Researcher: The target is a PDZ domain-containing protein from Rhabditida, and a 90-residue minibinder covers a surface of its strands and loops.

Target: MGDKNGGAPTMDIEIPMEEGEPLGATPNDKLIITKVQGGTIAEGKLRIGDQIIKVNGQSISDQTSFFKALRYAPPLARLTIIRWVLT

Starting binder: SMEEAALEYLMEIILAVIEAFKKGESDAEDVLELVRHVIRVAEKFPLLRELREVAEEILARILRVPEEDDEGMRRVLDSFEEFVRRLRGR

A model of the two together, with the target as the first chain:
């Protein structure tokens, strides 16, 4: 199932994170970011339209598994995301 | 293909942000940011020309909605959502 987005550009985004620290980005039920709050660790790292597919190498597909993986990610959340590079 | 992957991505993020707006989880600036992103990605793929053109029209309509006119924004987004659903059903 890791090939269902064949051709879609993916990248790793590293977000240093302390235990209990909120991410500040709101993923929907398909893990698409629909809001990034200013002043949070997500600001400047995640963008609206990013879709999260892995946390620290672990494939995830729903909000429950995402937040569980994120809870154990400190001190570093390495998120693999789908983002089309605009150049 | 890259074009198919791009189309699926764009349809998903459009529907996601429209839903978030209707739930009050995202605001008009979030929608504008998303629509501009859609236009920039779609313009790279000739086969996505129809989506790009519709997104540009949607952008122009959003920019004309008065700041406090929530009903006007919903009408624009309902039309965009309808277009995306038809596109997905082809």
């Amino acid at each position: 199932m890791g090939d269902k987005n064949g051709g879609a550009p993916t990248m790793d985004i590293e977000i240093p994170m302390e235990e209990g620290e909120p991410l500040g980005a709101t993923p929907n039920d398909k893990l698409i970011i629909t809001k990034v709050q200013g002043g949070t660790i997500a600001e400047g790292k995640l963008r609206i339209g990013d879709q999260i597919i892995k946390v620290n190498g672990q494939s995830i597909s729903d909000q429950t598994s995402f937040f569980k993986a994120l809870r154990y990610a400190p001190p570093l959340a390495r998120l693999t995301i789908i983002r089309w590079v605009l150049t | 293909s890259m074009e198919e992957a791009a189309l699926e991505y764009l349809m998903e993020i459009i529907l996601a942000v429209i839903e978030a707006f209707k739930k009050g989880e995202s605001d008009a600036e979030d929608v504008l940011e998303l629509v501009r992103h859609v236009i920039r990605v779609a313009e790279k793929f000739p086969l996505l020309r129809e989506l790009r053109e519709v997104a540009e029209e949607i952008l122009a309509r959003i920019l004309r909605v008065p700041e406090e006119d929530d009903e006007g924004m919903r009408r624009v987004l309902d039309s965009f959502e309808e277009f995306v659903r038809r596109l997905r059903g082809r």

What holds the two together?

Modeller: The complexes are computer models, so structures and binding outcomes alike are predicted, not measured. Binder M2, A5, A6, Y9, V41 and F45 gather around target W84. The binder's first helix also crosses target I32 and T34, its second covers target I48, and its D27 and D30 form salt bridges with target K35.

Researcher: In the binder's second helix, L34 rests on target I48, while K44 grazes target L86 and T87. Would binding suffer with L34E and K44H together?

Modeller: Yes, predicted binding suffers greatly, and no reliable pose emerges. A charge beside a hydrophobic side chain may be costly, but this variant cannot separate the replacements.

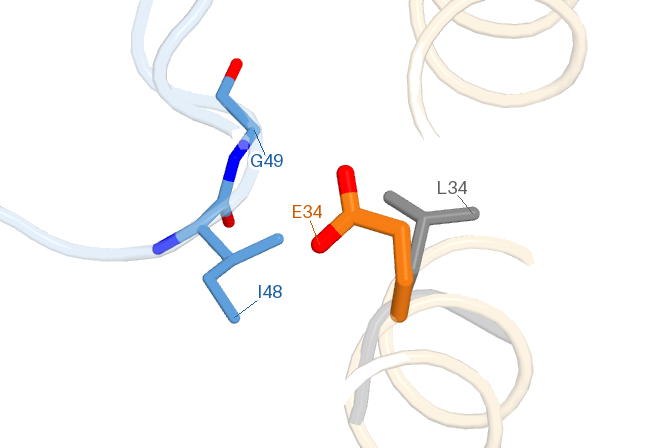
L34E overlaid on the earlier pose near target I48 and G49, with the old side chain gray, the new orange and target residues blue. Here and below, any dashes link polar atoms that lie close in one sampled model; the description keeps to bonds found in a majority of the models.

Researcher: Is K44H alone bad news for binding?

Modeller: No, the prediction is good news, and this becomes the working design. Histidine lies against target L86 and T87 and hydrogen-bonds to the latter's backbone, probably securing a loose edge. That implicates L34E in the previous loss.

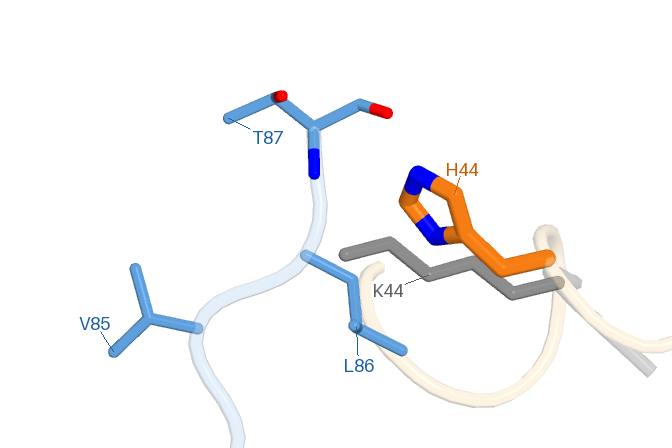
K44H beside target V85, L86 and T87.

Researcher: Binder loop residue F45 contacts target W84 and L86. Is the F45E variant a better binder?

Modeller: No, it is predicted to be poorer. Glutamate only brushes target T87, and binder H44 loses target L86. Contacts gained elsewhere apparently cannot replace the ring's hydrophobic packing.

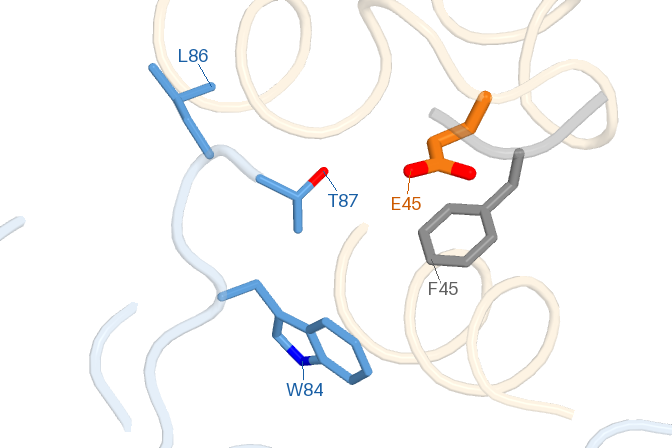
F45E with target W84, L86 and T87.

Researcher: Y9, in the binder's first helix, touches target I82 and W84 and hydrogen-bonds to the backbone of target G49. Does Y9Q tighten or loosen the complex?

Modeller: It tightens the modelled complex and is carried forward. Glutamine keeps the packing without that bond. Binder E33 gains a backbone hydrogen bond to target I48 as binder L34 loses contact there, so the smaller side chain may let the helices resettle.

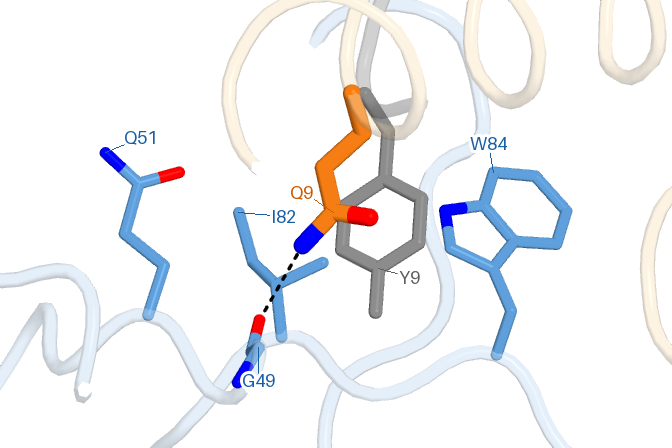
Y9Q among target G49, Q51, I82 and W84.

Researcher: Binder R40 skims target L86, and binder F45 leans on target W84. Is R40L with F45A affinity-enhancing, reducing or neutral?

Modeller: Affinity-reducing, by prediction. Both new side chains only graze target L86, and binder H44 loses its contact there. Removing the aromatic ring is a plausible cause, though neither replacement is isolated.

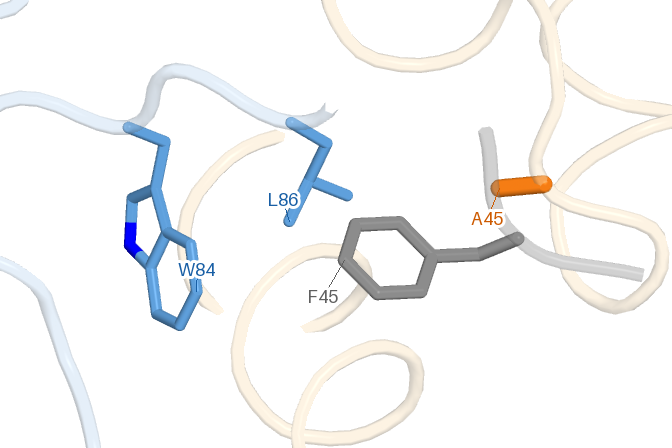
F45A near target W84 and L86.

Researcher: Binder E12, in the first helix, forms a salt bridge with target K30. Would E12K, together with R40E near target L86, leave binding unaffected?

Modeller: No, predicted binding rises, and both join the working design. Binder K12 lies on target I32, while binder E40 has no lasting contact. Binder Q9 gains a hydrogen bond to target Q51, and binder V17 reaches target I48. These gains may outweigh the lost bridge, but neither replacement can be credited alone.

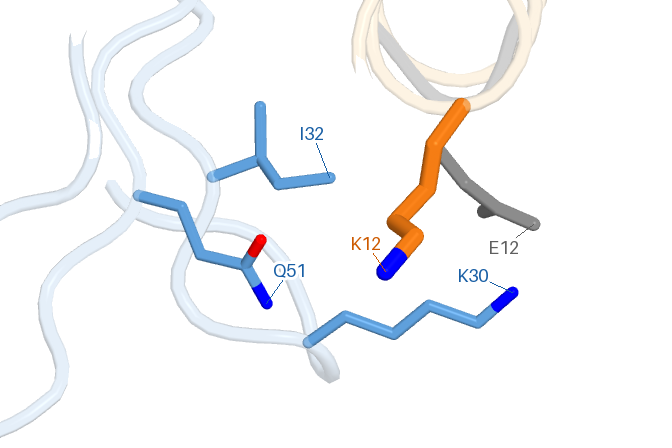
E12K with target K30, I32 and Q51.

Researcher: Further along that helix, A20 sits against target T34. Would binding suffer with A20Y?

Modeller: Yes, severely in the model. Tyrosine adds contacts with target T26 and N28, but target I48 loses its packing with binder V17 and its bond to binder E33. The bulky ring probably shifts the binder.

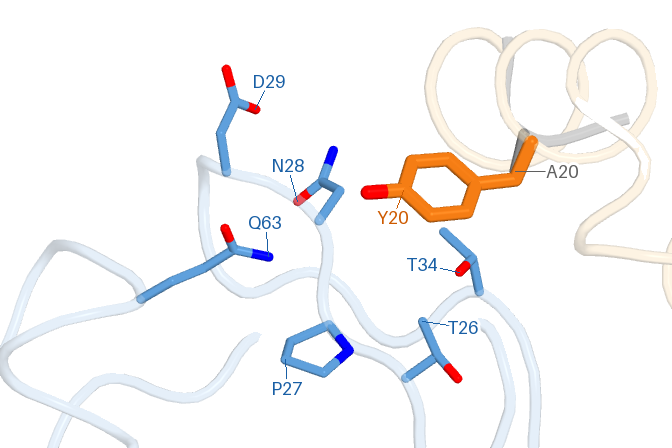
A20Y near target T26, N28 and T34.

Researcher: Binder Q9 hydrogen-bonds to target Q51 and touches target I82 and W84. Is Q9R bad news?

Modeller: Yes, very bad news for predicted binding. Arginine keeps target Q51 and I82 but loses W84, and binder I13 leaves target I32. Despite a new salt bridge between binder E40 and target R47, the long, charged side chain seems to disturb the central packing.

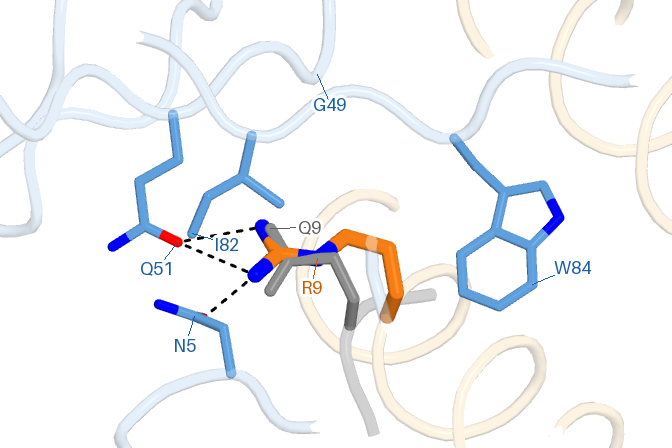
Q9R among target Q51, I82 and W84.

Researcher: Does F45Q, replacing the ring on target W84 and L86, give a better binder?

Modeller: No, a poorer one is expected. Like glutamate, glutamine merely skims target T87. Since it is uncharged, lost hydrophobic packing looks like the shared problem.

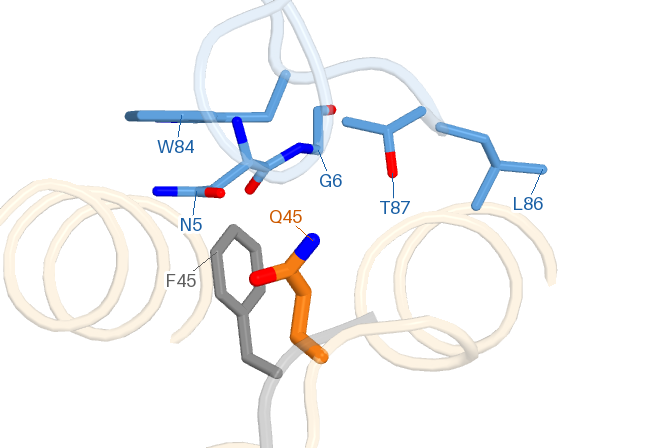
F45Q beside target W84, L86 and T87.

Researcher: Binder A5 meets target W84 early in the first helix. Does A5E tighten or loosen the complex?

Modeller: Neither; computed binding is about the same, so alanine stays. Glutamate keeps that contact, touches target G7 and hydrogen-bonds to the backbone of target A8. The cost of shedding water may cancel those gains.

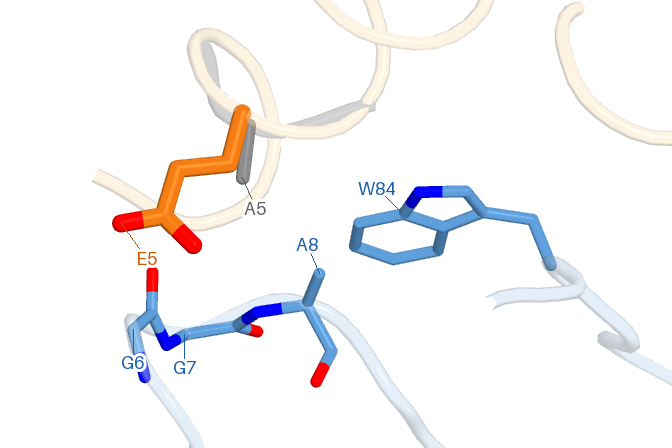
A5E with target G7, A8 and W84.

Researcher: Binder E33, in the second helix, rests on target I48 and bonds to its backbone. How would you categorise E33V?

Modeller: Affinity-neutral in the prediction, and it is not kept. Valine still touches target I48, and binder L34 regains contact there. That may offset losing the hydrogen bond and the packing of binder K12 and V17.

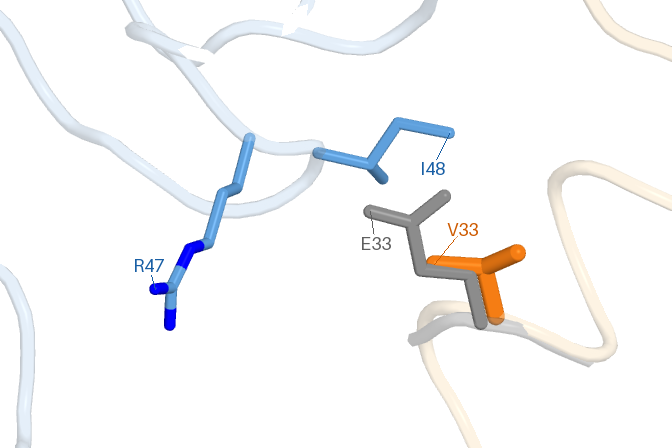
E33V beside target R47 and I48.

Researcher: Binder A6 touches target W84, and binder A20 touches target T34. Is it true that A6W with A20R leaves binding unaffected?

Modeller: No, predicted binding drops steeply, with no dependable pose. Either large side chain could crowd a close approach, and their effects cannot be separated.

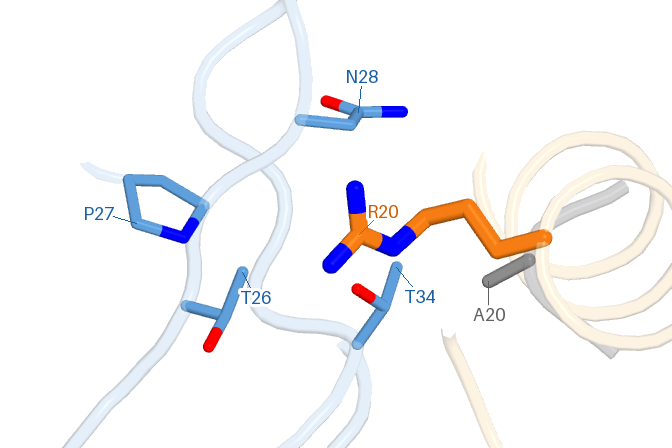
A20R overlaid on the earlier pose near target T26, N28 and T34.

Researcher: Binder A16 lies against target I32, midway along the first helix. Would binding suffer with A16Y?

Modeller: Yes, it is expected to suffer badly. The binder cannot be placed with confidence, probably because tyrosine needs far more room than alanine's methyl group.

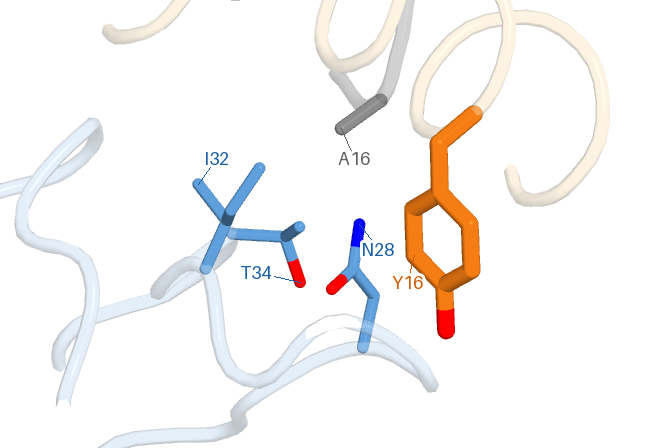
A16Y with target N28, I32 and T34.

Researcher: Binder V41 contacts target W84 from the second helix. Is V41F bad news when combined with E33V at target I48?

Modeller: Yes, modelled binding is far weaker. Phenylalanine spans target W84, V85 and L86, and valine keeps target I48, but binder K12, I13 and V17 lose contacts. Because E33V alone is neutral, the larger ring probably levers the first helix away.

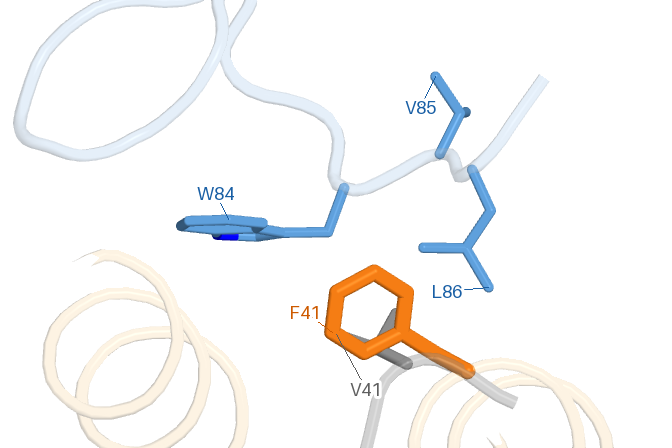
V41F beside target W84, V85 and L86.

Researcher: Returning to binder A5 on target W84, is A5W better than the working design?

Modeller: No, it is predicted to be much poorer. Tryptophan touches target A8 and W84, but target I48 loses binder V17 and the bond to binder E33. Since flexible glutamate is tolerated here, rigid bulk is the likelier problem.

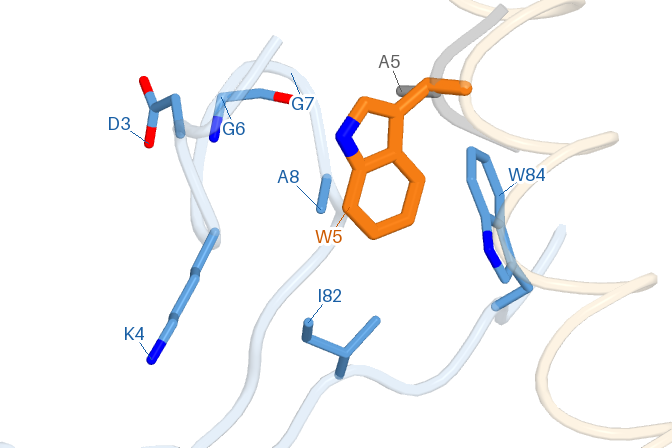
A5W among target G7, A8 and W84.

Researcher: Neighbouring binder A6 also meets target W84. Does A6V tighten or loosen the complex?

Modeller: It greatly loosens the modelled complex. Valine retains target W84, but binder F45 loses it. Even a small branched side chain seems to crowd this cluster.

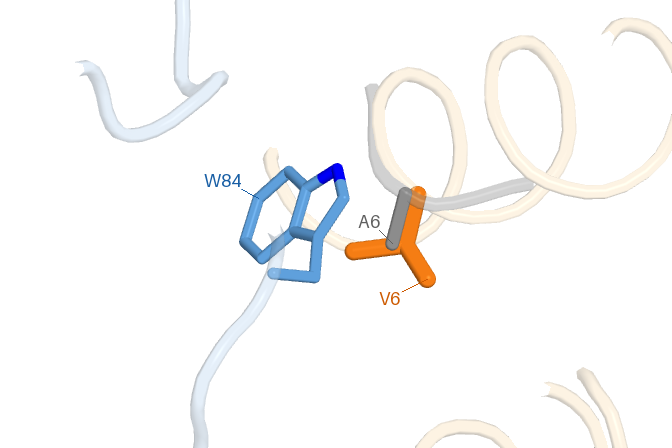
A6V next to target W84.

Researcher: Binder H44 rests against target L86. Which category fits H44D?

Modeller: Affinity-reducing, as computed. Aspartate still touches target L86, so the contacts do not explain the loss. Histidine's ring may suit leucine better than charged aspartate or lysine does.

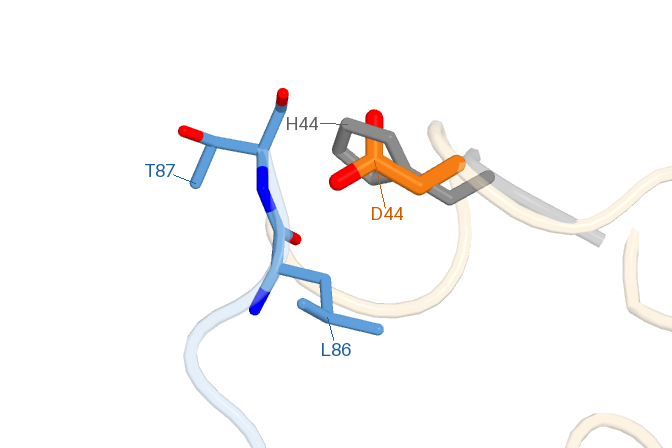
H44D with target L86 and T87.

Researcher: Binder I13 lies on target I32 and G49. Would I13R leave binding unaffected?

Modeller: No, predicted binding falls sharply, and no trustworthy pose remains. Arginine probably forces a charge into a hydrophobic part of the interface.

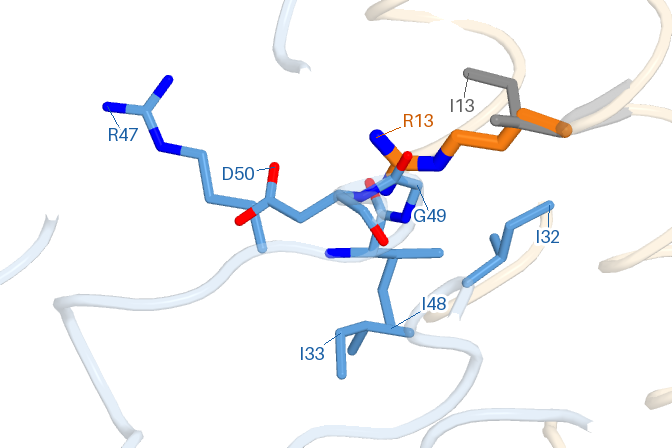
I13R overlaid on the earlier pose near target I32, I48 and G49.

Researcher: S1, at the binder's tip, only brushes target G6. Would binding suffer with S1Y?

Modeller: Yes, the predicted loss is large. Tyrosine likewise just grazes target G6, while binder K12 leaves target I32 and binder E33 loses its hydrogen bond. The local contacts do not explain these distant changes.

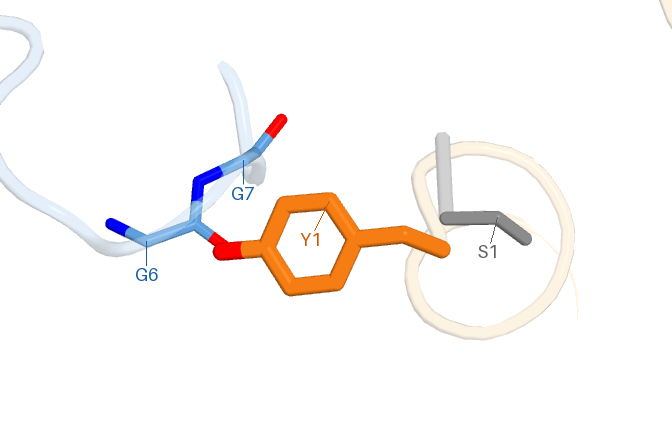
S1Y near target G6 and G7.

Researcher: Which design is best overall?

Modeller: The one carrying Y9Q, E12K, R40E and K44H. It is predicted to bind far better than the start, with a confidently modelled interface.

Final binder: SMEEAALEQLMKIILAVIEAFKKGESDAEDVLELVRHVIEVAEHFPLLRELREVAEEILARILRVPEEDDEGMRRVLDSFEEFVRRLRGR

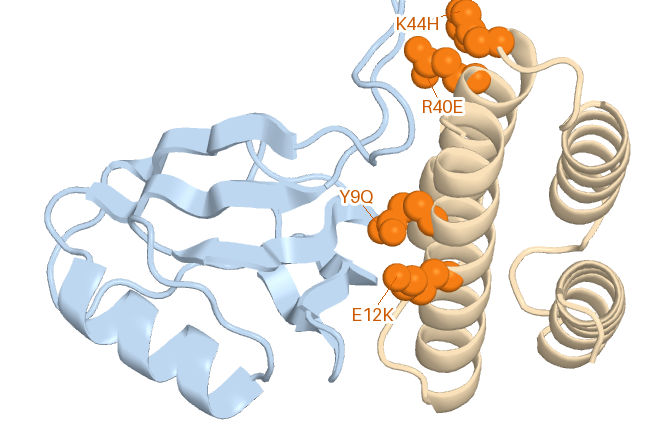
The final complex, with the target pale blue, the binder pale orange and side chains that differ from the start as orange spheres.

Researcher: What does this target want from a binder?

Modeller: The predictions favor a snug enclosure of target W84 by binder M2, A5, A6, Q9, V41 and F45. Within the binder, they prefer a hydrophobic ring at 45, alanine at 6, glutamine at 9 to reach target Q51, and histidine at 44 against target L86. Over target I32, T34 and I48, they favor hydrophobic binder I13 and V17 with small A16 and A20. Binder K12 and E40 are supported only as a pair, and position 33 accepts glutamate or valine. Binder S26 keeps its bond to the backbone of target T34, and binder D27 and D30 their bridges to target K35, though no variant probes them.

The predictions disfavor charge at binder 13 and probably 34, arginine at 9, aspartate at 44, polar replacements at 45, valine at 6, and large rings at 1, 5, 16, 20 and probably 41. On this surface, a bigger side chain that gains contacts locally often costs others across the interface.